The target is the glutaredoxin-like domain-containing protein PA3033, from Actinomycetota.

Target sequence: MKIVIYGKPGCHLCDDARAVLERVGAPFEEIDITTDDALHAAYLERIPVIAIDGEEHFEFFVDEAALRALLSKVALDEDRRARSHGG

Starting minibinder: SIMRWVVGEAAVMLKRGRPERAGKLLLAGAKQVDSEAARELRREIEEFLDAYPSMEFDEAASMVRDFIFEFGREIAGLSDEEVEELFRQAQ

Predicted starting complex, target first:
């Protein structure tokens, strides 16, 4: 499971989203979209965007309860696949 | 407050000619509040977003401007003067 926040410095919504991820305790990477023209073009005025395993799940706000439910579902799916593959 | 920042960013988006993006931001902000005013604003913005693809820019911009003031009053606790100041500061 890989969690990425796309954002930029001075973005207060991005700070709020980071605080939610920190409260949940899930490891995450943060990408500054201003460092790459393609990222800037893709994400300008959409930030923060939170992607999990390369799929975008949240834009602007991260509902903590929804995030926790989503991470639990992702963890269960990974465990189910491991059991199927092993079995 | 984070809601004041939402107003400021929506104003920036509108000034940059992106009324749909501003509408989506305001909707996201209104979803964070459980009040009758927020529920009514959410409904109004959802109708705007459904109609937006067939809407002329000036009409869309006017509607979004009205949403920004309503959000400011009902959700962010801002006066109309404070919202006007955020528009003046918007780049």
């Amino acid at each position: 499971m890989k969690i990425v926040i796309y954002g930029k410095p001075g973005c207060h919504l991005c700070d709020d989203a980071r605080a939610v991820l920190e409260r949940v305790g899930a490891p995450f990477e943060e990408i500054d979209i201003t460092t790459d023209d393609a990222l800037h073009a893709a994400y300008l005025e959409r930030i923060p965007v939170i992607a999990i395993d390369g799929e975008e799940h949240f834009e602007f706000f991260v509902d903590e309860a929804a995030l926790r439910a989503l991470l639990s579902k992702v963890a269960l799916d990974e465990d189910r696949r491991a059991r199927s593959h092993g079995g | 407050s984070i809601m004041r920042w939402v107003v400021g960013e929506a104003a920036v988006m509108l000034k940059r000619g992106r009324p749909e993006r501003a509408g989506k931001l305001l909707l996201a902000g209104a979803k964070q509040v459980d009040s009758e005013a927020a529920r009514e604003l959410r409904r109004e913005i959802e109708e705007f977003l459904d109609a937006y693809p067939s809407m002329e820019f000036d009409e869309a911009a006017s509607m979004v401007r009205d949403f920004i003031f309503e959000f400011g009053r009902e959700i962010a606790g801002l006066s109309d003067e404070e919202v006007e100041e955020l528009f003046r500061q918007a780049q």

Every structure and binding outcome described here is computed rather than measured.

## Variant 1: Leu25Tyr and Gln32Met

Leu25Tyr with Gln32Met, both in the binder's second helix, is predicted to diminish binding. In the starting design, Leu25 rests against the target's Phe60 and Gln32 against the neighbouring Phe61. The variant cannot be placed reliably on the target, and either edit could be responsible.

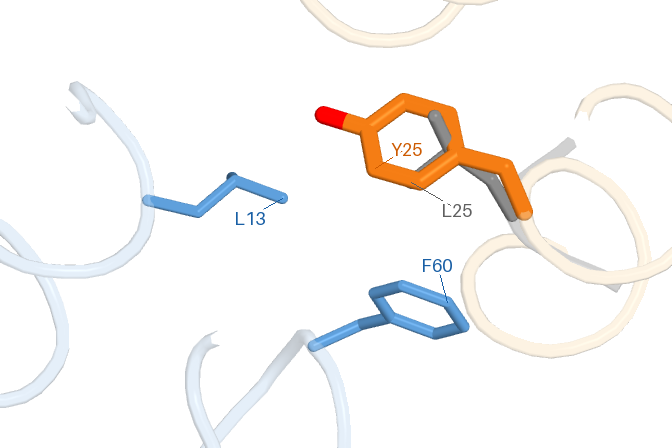
Leu25Tyr beside the target's Leu13 and Phe60, with the old side chain gray, the new one orange and target residues blue. Dashes in these pictures mark polar contacts in a single prediction; the discussion ignores those that don't recur across predictions.

## Variant 2: Arg18Glu

Arg18Glu scores far below the starting design. Arg18, in the loop between the binder's first two helices, lies against the target's Glu45 and forms a salt bridge with it. The variant's pose is uncertain, but replacing that attraction with a like charge is a plausible cause.

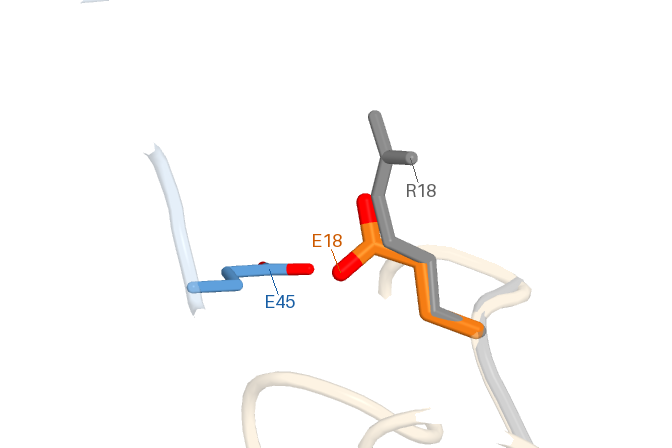
Arg18Glu laid onto the earlier design's pose, near the target's Glu45.

## Variant 3: Trp5Tyr

Trp5Tyr, in the binder's first helix, is predicted to boost binding greatly and is carried into the working design. Trp5 both contacts and hydrogen-bonds to the target's His12; tyrosine keeps the contact without the bond. The binder's Ile2, previously against only the target's Leu13, now also reaches His12, Asp16 and Phe61, so the smaller ring may let this end of the helix settle more snugly.

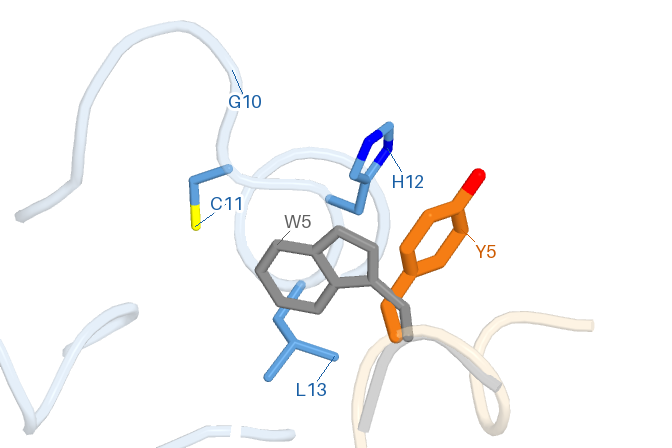
Trp5Tyr with the target's Gly10, Cys11, His12 and Leu13.

## Variant 4: Arg21Leu and Ala28Leu

Together, Arg21Leu and Ala28Leu in the second helix are expected to hurt considerably. Arg21 forms a salt bridge with the target's Glu59 while sitting near the like-charged Arg46; leucine instead leans on the target's Glu45 and Phe60. Leu28 touches the target's Phe60 and Phe61, as alanine did. The binder's Lys24 takes over the Glu59 bridge, but its Met13 and Arg18 no longer nestle against Glu45. The paired edits leave the cause open.

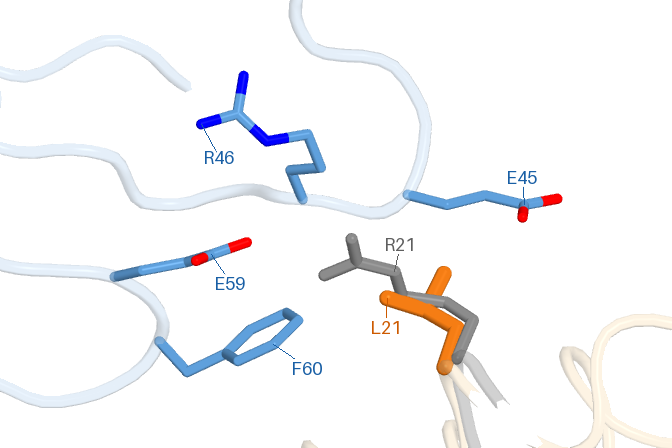
Arg21Leu among the target's Glu45, Arg46, Glu59 and Phe60.

## Variant 5: Ile2Trp and Gln32Phe

The combination of Ile2Trp and Gln32Phe scores well below the working design. Ile2 fits against the target's His12, Leu13, Asp16 and Phe61, whereas tryptophan finds no lasting contact. Phe32 only grazes the target's Phe61, where glutamine sat firmly. The pose shifts, and the binder's Tyr5 leaves the target's His12 for Leu13 and Asp16. One or both rings may be too bulky for the original arrangement.

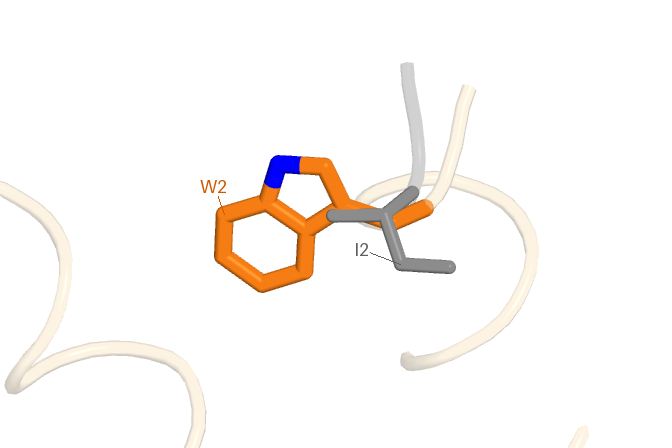
Ile2Trp with the old binder laid onto the new pose, and no target residue close enough to be drawn.

## Variant 6: Arg21Met and Leu25Phe

A large drop in binding is predicted for Arg21Met with Leu25Phe. The first edit removes the charge that pairs with the target's Glu59, and the second puts a rigid ring where leucine meets the target's Phe60. No dependable pose emerges to show which matters more.

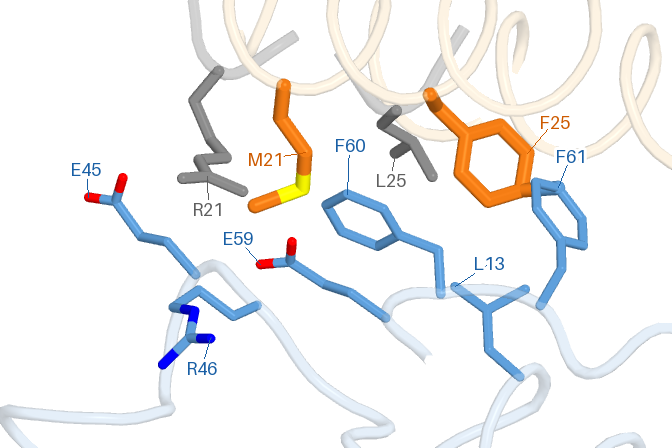
Arg21Met and Leu25Phe with the target's Leu13, Glu45, Arg46, Glu59, Phe60 and Phe61.

## Variant 7: Tyr5Met

Tyr5Met is expected to hurt badly. Tyrosine sits against the target's His12, and with methionine the binder's placement becomes uncertain. Since tryptophan also holds this contact, a flat aromatic ring probably suits the histidine better than a flexible chain does.

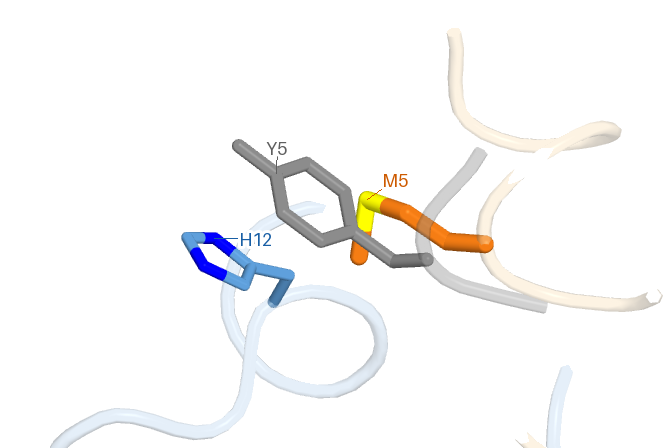
Tyr5Met next to the target's His12.

## Variant 8: Met13Asn

Met13Asn, in the first helix, scores far below the working design. Methionine lies along the target's Glu45, but asparagine makes no consistent contact and is probably too short. The salt bridge from the binder's Arg21 to the target's Glu59 also disappears, as does Ile2's contact with the target's His12.

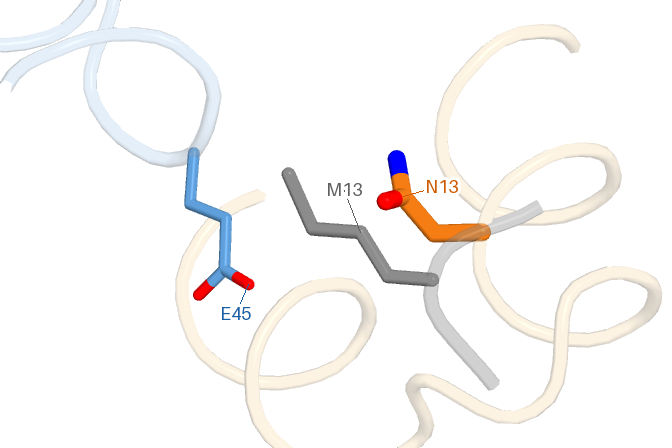
Met13Asn near the target's Glu45.

## Variant 9: Ala28Leu

On its own, Ala28Leu is predicted to diminish binding sharply, so it could account for the result in variant 4. Both side chains touch the target's Phe60 and Phe61, and the binder's Met13 and Arg21 even gain contact with Phe60. The contacts do not explain the loss, though alanine may simply leave the two rings the room they need.

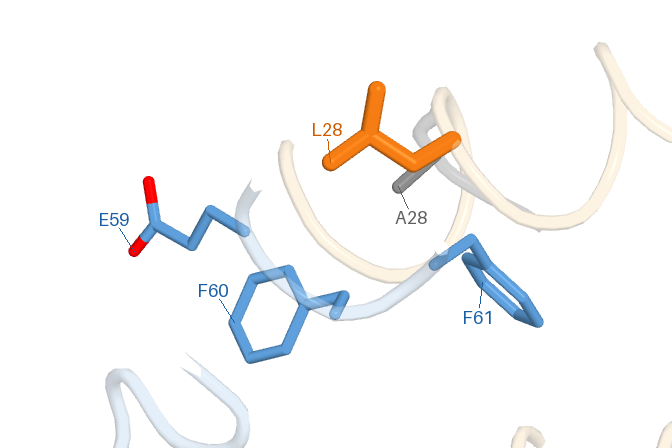
Ala28Leu facing the target's Glu59, Phe60 and Phe61.

## Variant 10: Ile2Asn

Ile2Asn, near the start of the first helix, is expected to hurt. Asparagine just brushes the target's His12 and Asp16, and gives up isoleucine's contact with Leu13 and Phe61. A small polar amide seems a poor match for those hydrophobic side chains.

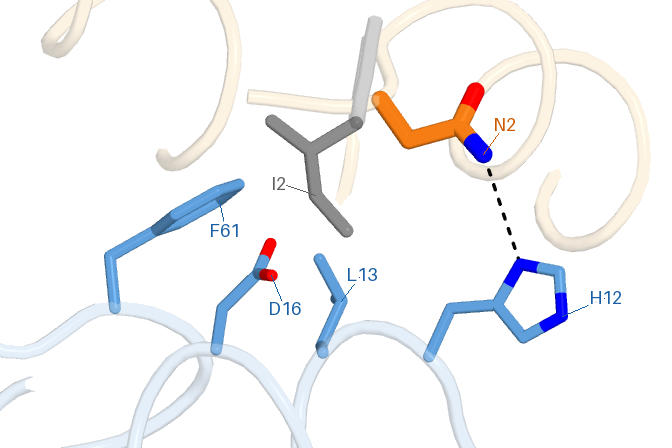
Ile2Asn with the target's His12, Leu13, Asp16 and Phe61.

## Variant 11: Ile2Lys

Ile2Lys scores below the working design. Lysine could in principle pair with the target's Asp16, but it only skims that residue, Leu13 and Phe61, all of which isoleucine contacts closely. The binder's Tyr5 picks up the target's Leu13, apparently without making up the difference. Compact hydrophobic bulk seems more useful here than charge.

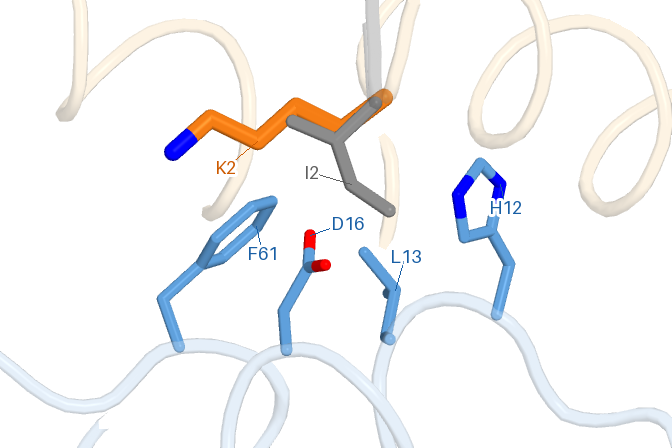
Ile2Lys with the target's His12, Leu13, Asp16 and Phe61.

## Variant 12: Val6Ile

Weaker binding is predicted for Val6Ile, in the first helix. Isoleucine keeps valine's contact with the target's Phe61, and the binder's Tyr5 gains one with the target's Leu13. Nothing in these contacts accounts for the decline; the extra carbon may crowd an already close fit.

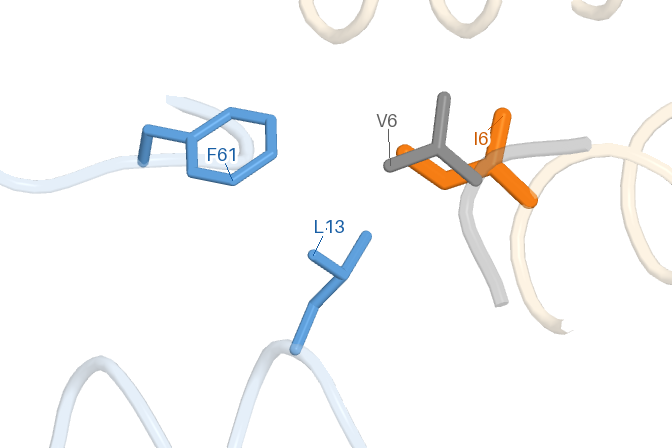
Val6Ile beside the target's Leu13 and Phe61.

## Variant 13: Leu25Lys and Gln32Glu

Leu25Lys with Gln32Glu scores far below the working design. Both edits put charges where neutral side chains meet the target's Phe60 and Phe61, and the binder has no trustworthy pose. Burying charge against these rings is likely costly, although the two effects cannot be separated.

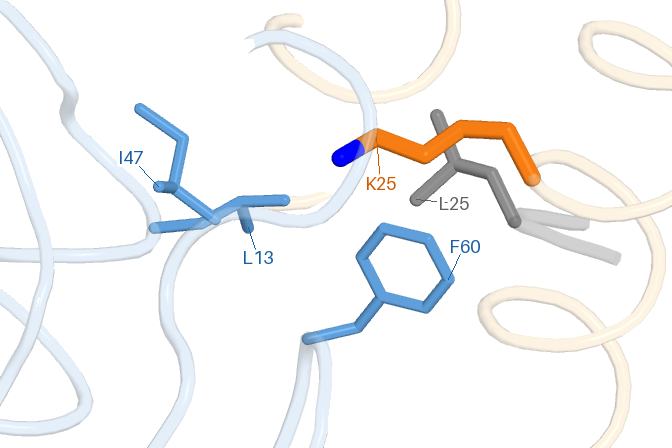
Leu25Lys near the target's Leu13, Ile47 and Phe60.

## Variant 14: Met13Lys

Met13Lys is predicted to boost binding and joins Trp5Tyr in the working design. Like methionine, lysine lies along the target's Glu45, but it adds a salt bridge to that side chain, a hydrogen bond to its backbone and contact with the target's Phe60. The binder's Arg16 also gains a bridge to Glu45, while its Arg18 loses one. Lysine appears to supply the reach asparagine lacks, along with a complementary charge.

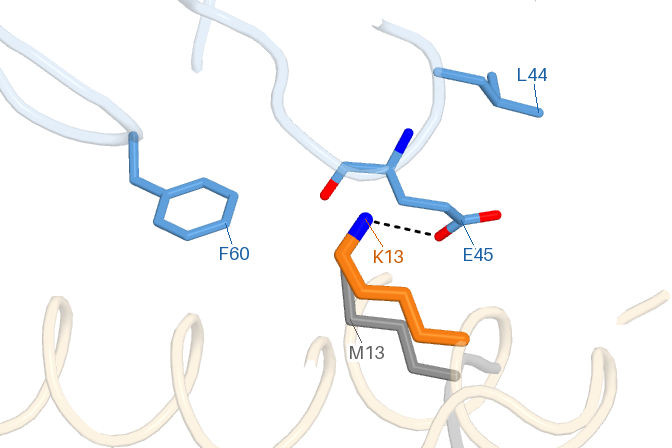
Met13Lys with the target's Leu44, Glu45 and Phe60.

## Variant 15: Arg21Asp

Arg21Asp leaves predicted binding essentially unchanged and is not kept. Aspartate gives up arginine's salt bridge to the target's Glu59 and hydrogen bond to the Glu45 backbone, and sets a like charge against Glu45. It also ends the unfavourable pairing with the target's Arg46. Elsewhere, the binder's Tyr5 gains a hydrogen bond to the target's His12 backbone, while Ile2 and Val6 lose touch with the target's Phe61. Gains and losses may roughly cancel.

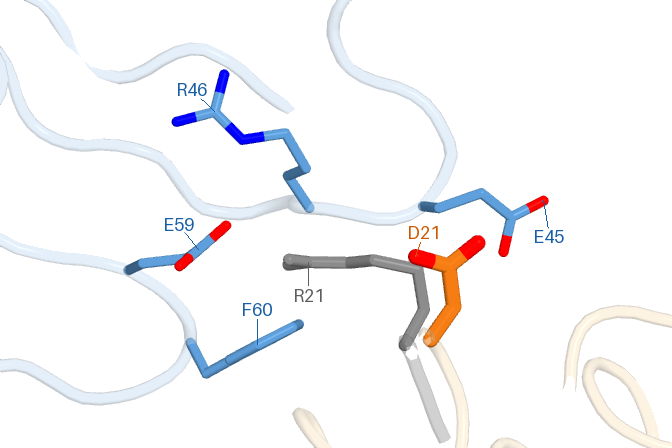
Arg21Asp among the target's Glu45, Arg46, Glu59 and Phe60.

## Variant 16: Val12Ala and Tyr52Val

Val12Ala in the first helix and Tyr52Val in the third together score above the working design, and both are carried forward. Neither position makes sustained contact with the target before or after. The binder's Arg16 gains contact with the target's Leu44, while its Glu9 comes near the like-charged Glu45. Any benefit is presumably indirect, perhaps through how the helices sit together, and cannot be assigned to either edit.

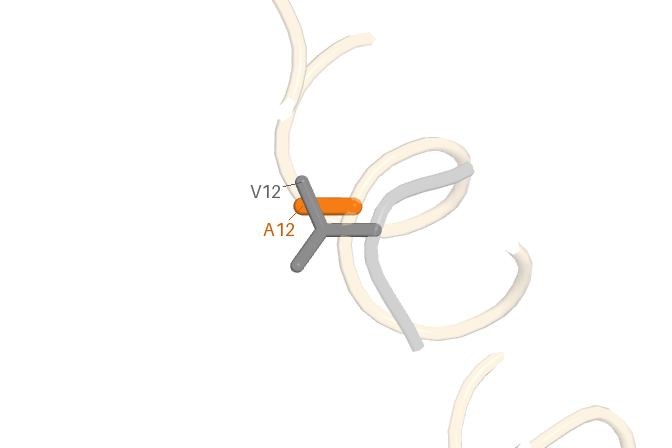
Val12Ala, with no target residue close enough to be drawn.

## Variant 17: Leu25Asn

Leu25Asn is expected to hurt substantially. Asparagine still touches the target's Phe60, but offers the ring less hydrophobic surface than leucine. The binder's Lys13 also loses its salt bridge and backbone hydrogen bond to the target's Glu45, which suggests that Leu25 helps hold the neighbouring polar contacts in place.

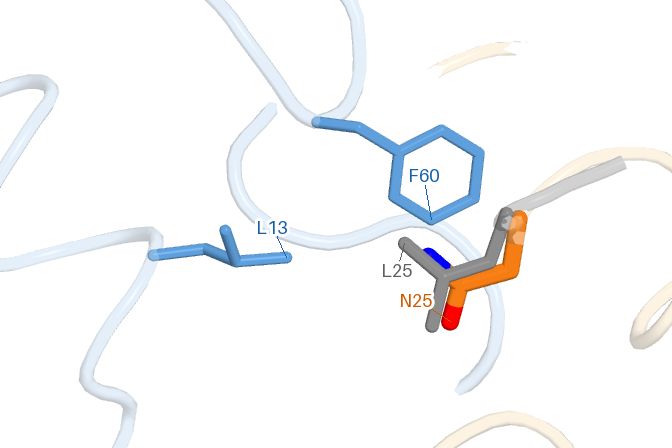
Leu25Asn beside the target's Leu13 and Phe60.

## The final design

Variant 16 is the best design overall, carrying Trp5Tyr, Val12Ala, Met13Lys and Tyr52Val. It scores far above the starting design, and its interface is predicted with confidence.

Final sequence: SIMRYVVGEAAAKLKRGRPERAGKLLLAGAKQVDSEAARELRREIEEFLDAVPSMEFDEAASMVRDFIFEFGREIAGLSDEEVEELFRQAQ

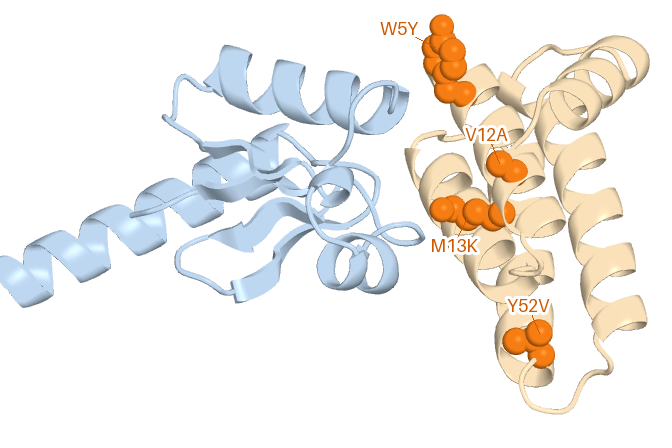
The whole final complex, with the target pale blue, the binder pale orange and the side chains that differ from the start as orange spheres.

## What this target wants

At the target helix bearing His12, Leu13 and Asp16, the predictions favor a compact hydrophobic residue at binder position 2 and an aromatic ring at position 5. Isoleucine outscores asparagine and lysine at the first, and tyrosine outscores tryptophan and methionine at the second.

Against the target's Phe60 and Phe61, they favor modest, uncharged side chains: the binder's Val6, Leu25, Ala28 and Gln32. Avoid enlarging positions 6 and 28 or putting a small polar residue at 25. Aromatics and charges at 25 and 32 also score poorly, though these appear only in paired edits.

Around the target's Glu45, the predictions favor long, positively charged side chains, led by the binder's Lys13 alongside Arg16 and Arg18. Avoid a short side chain at 13 or an acid at 18. Binder position 21, which faces both acidic and basic target residues, tolerates aspartate once Lys13 is present. Away from the interface, the smaller pair Ala12 and Val52 is worth keeping together for its predicted benefit.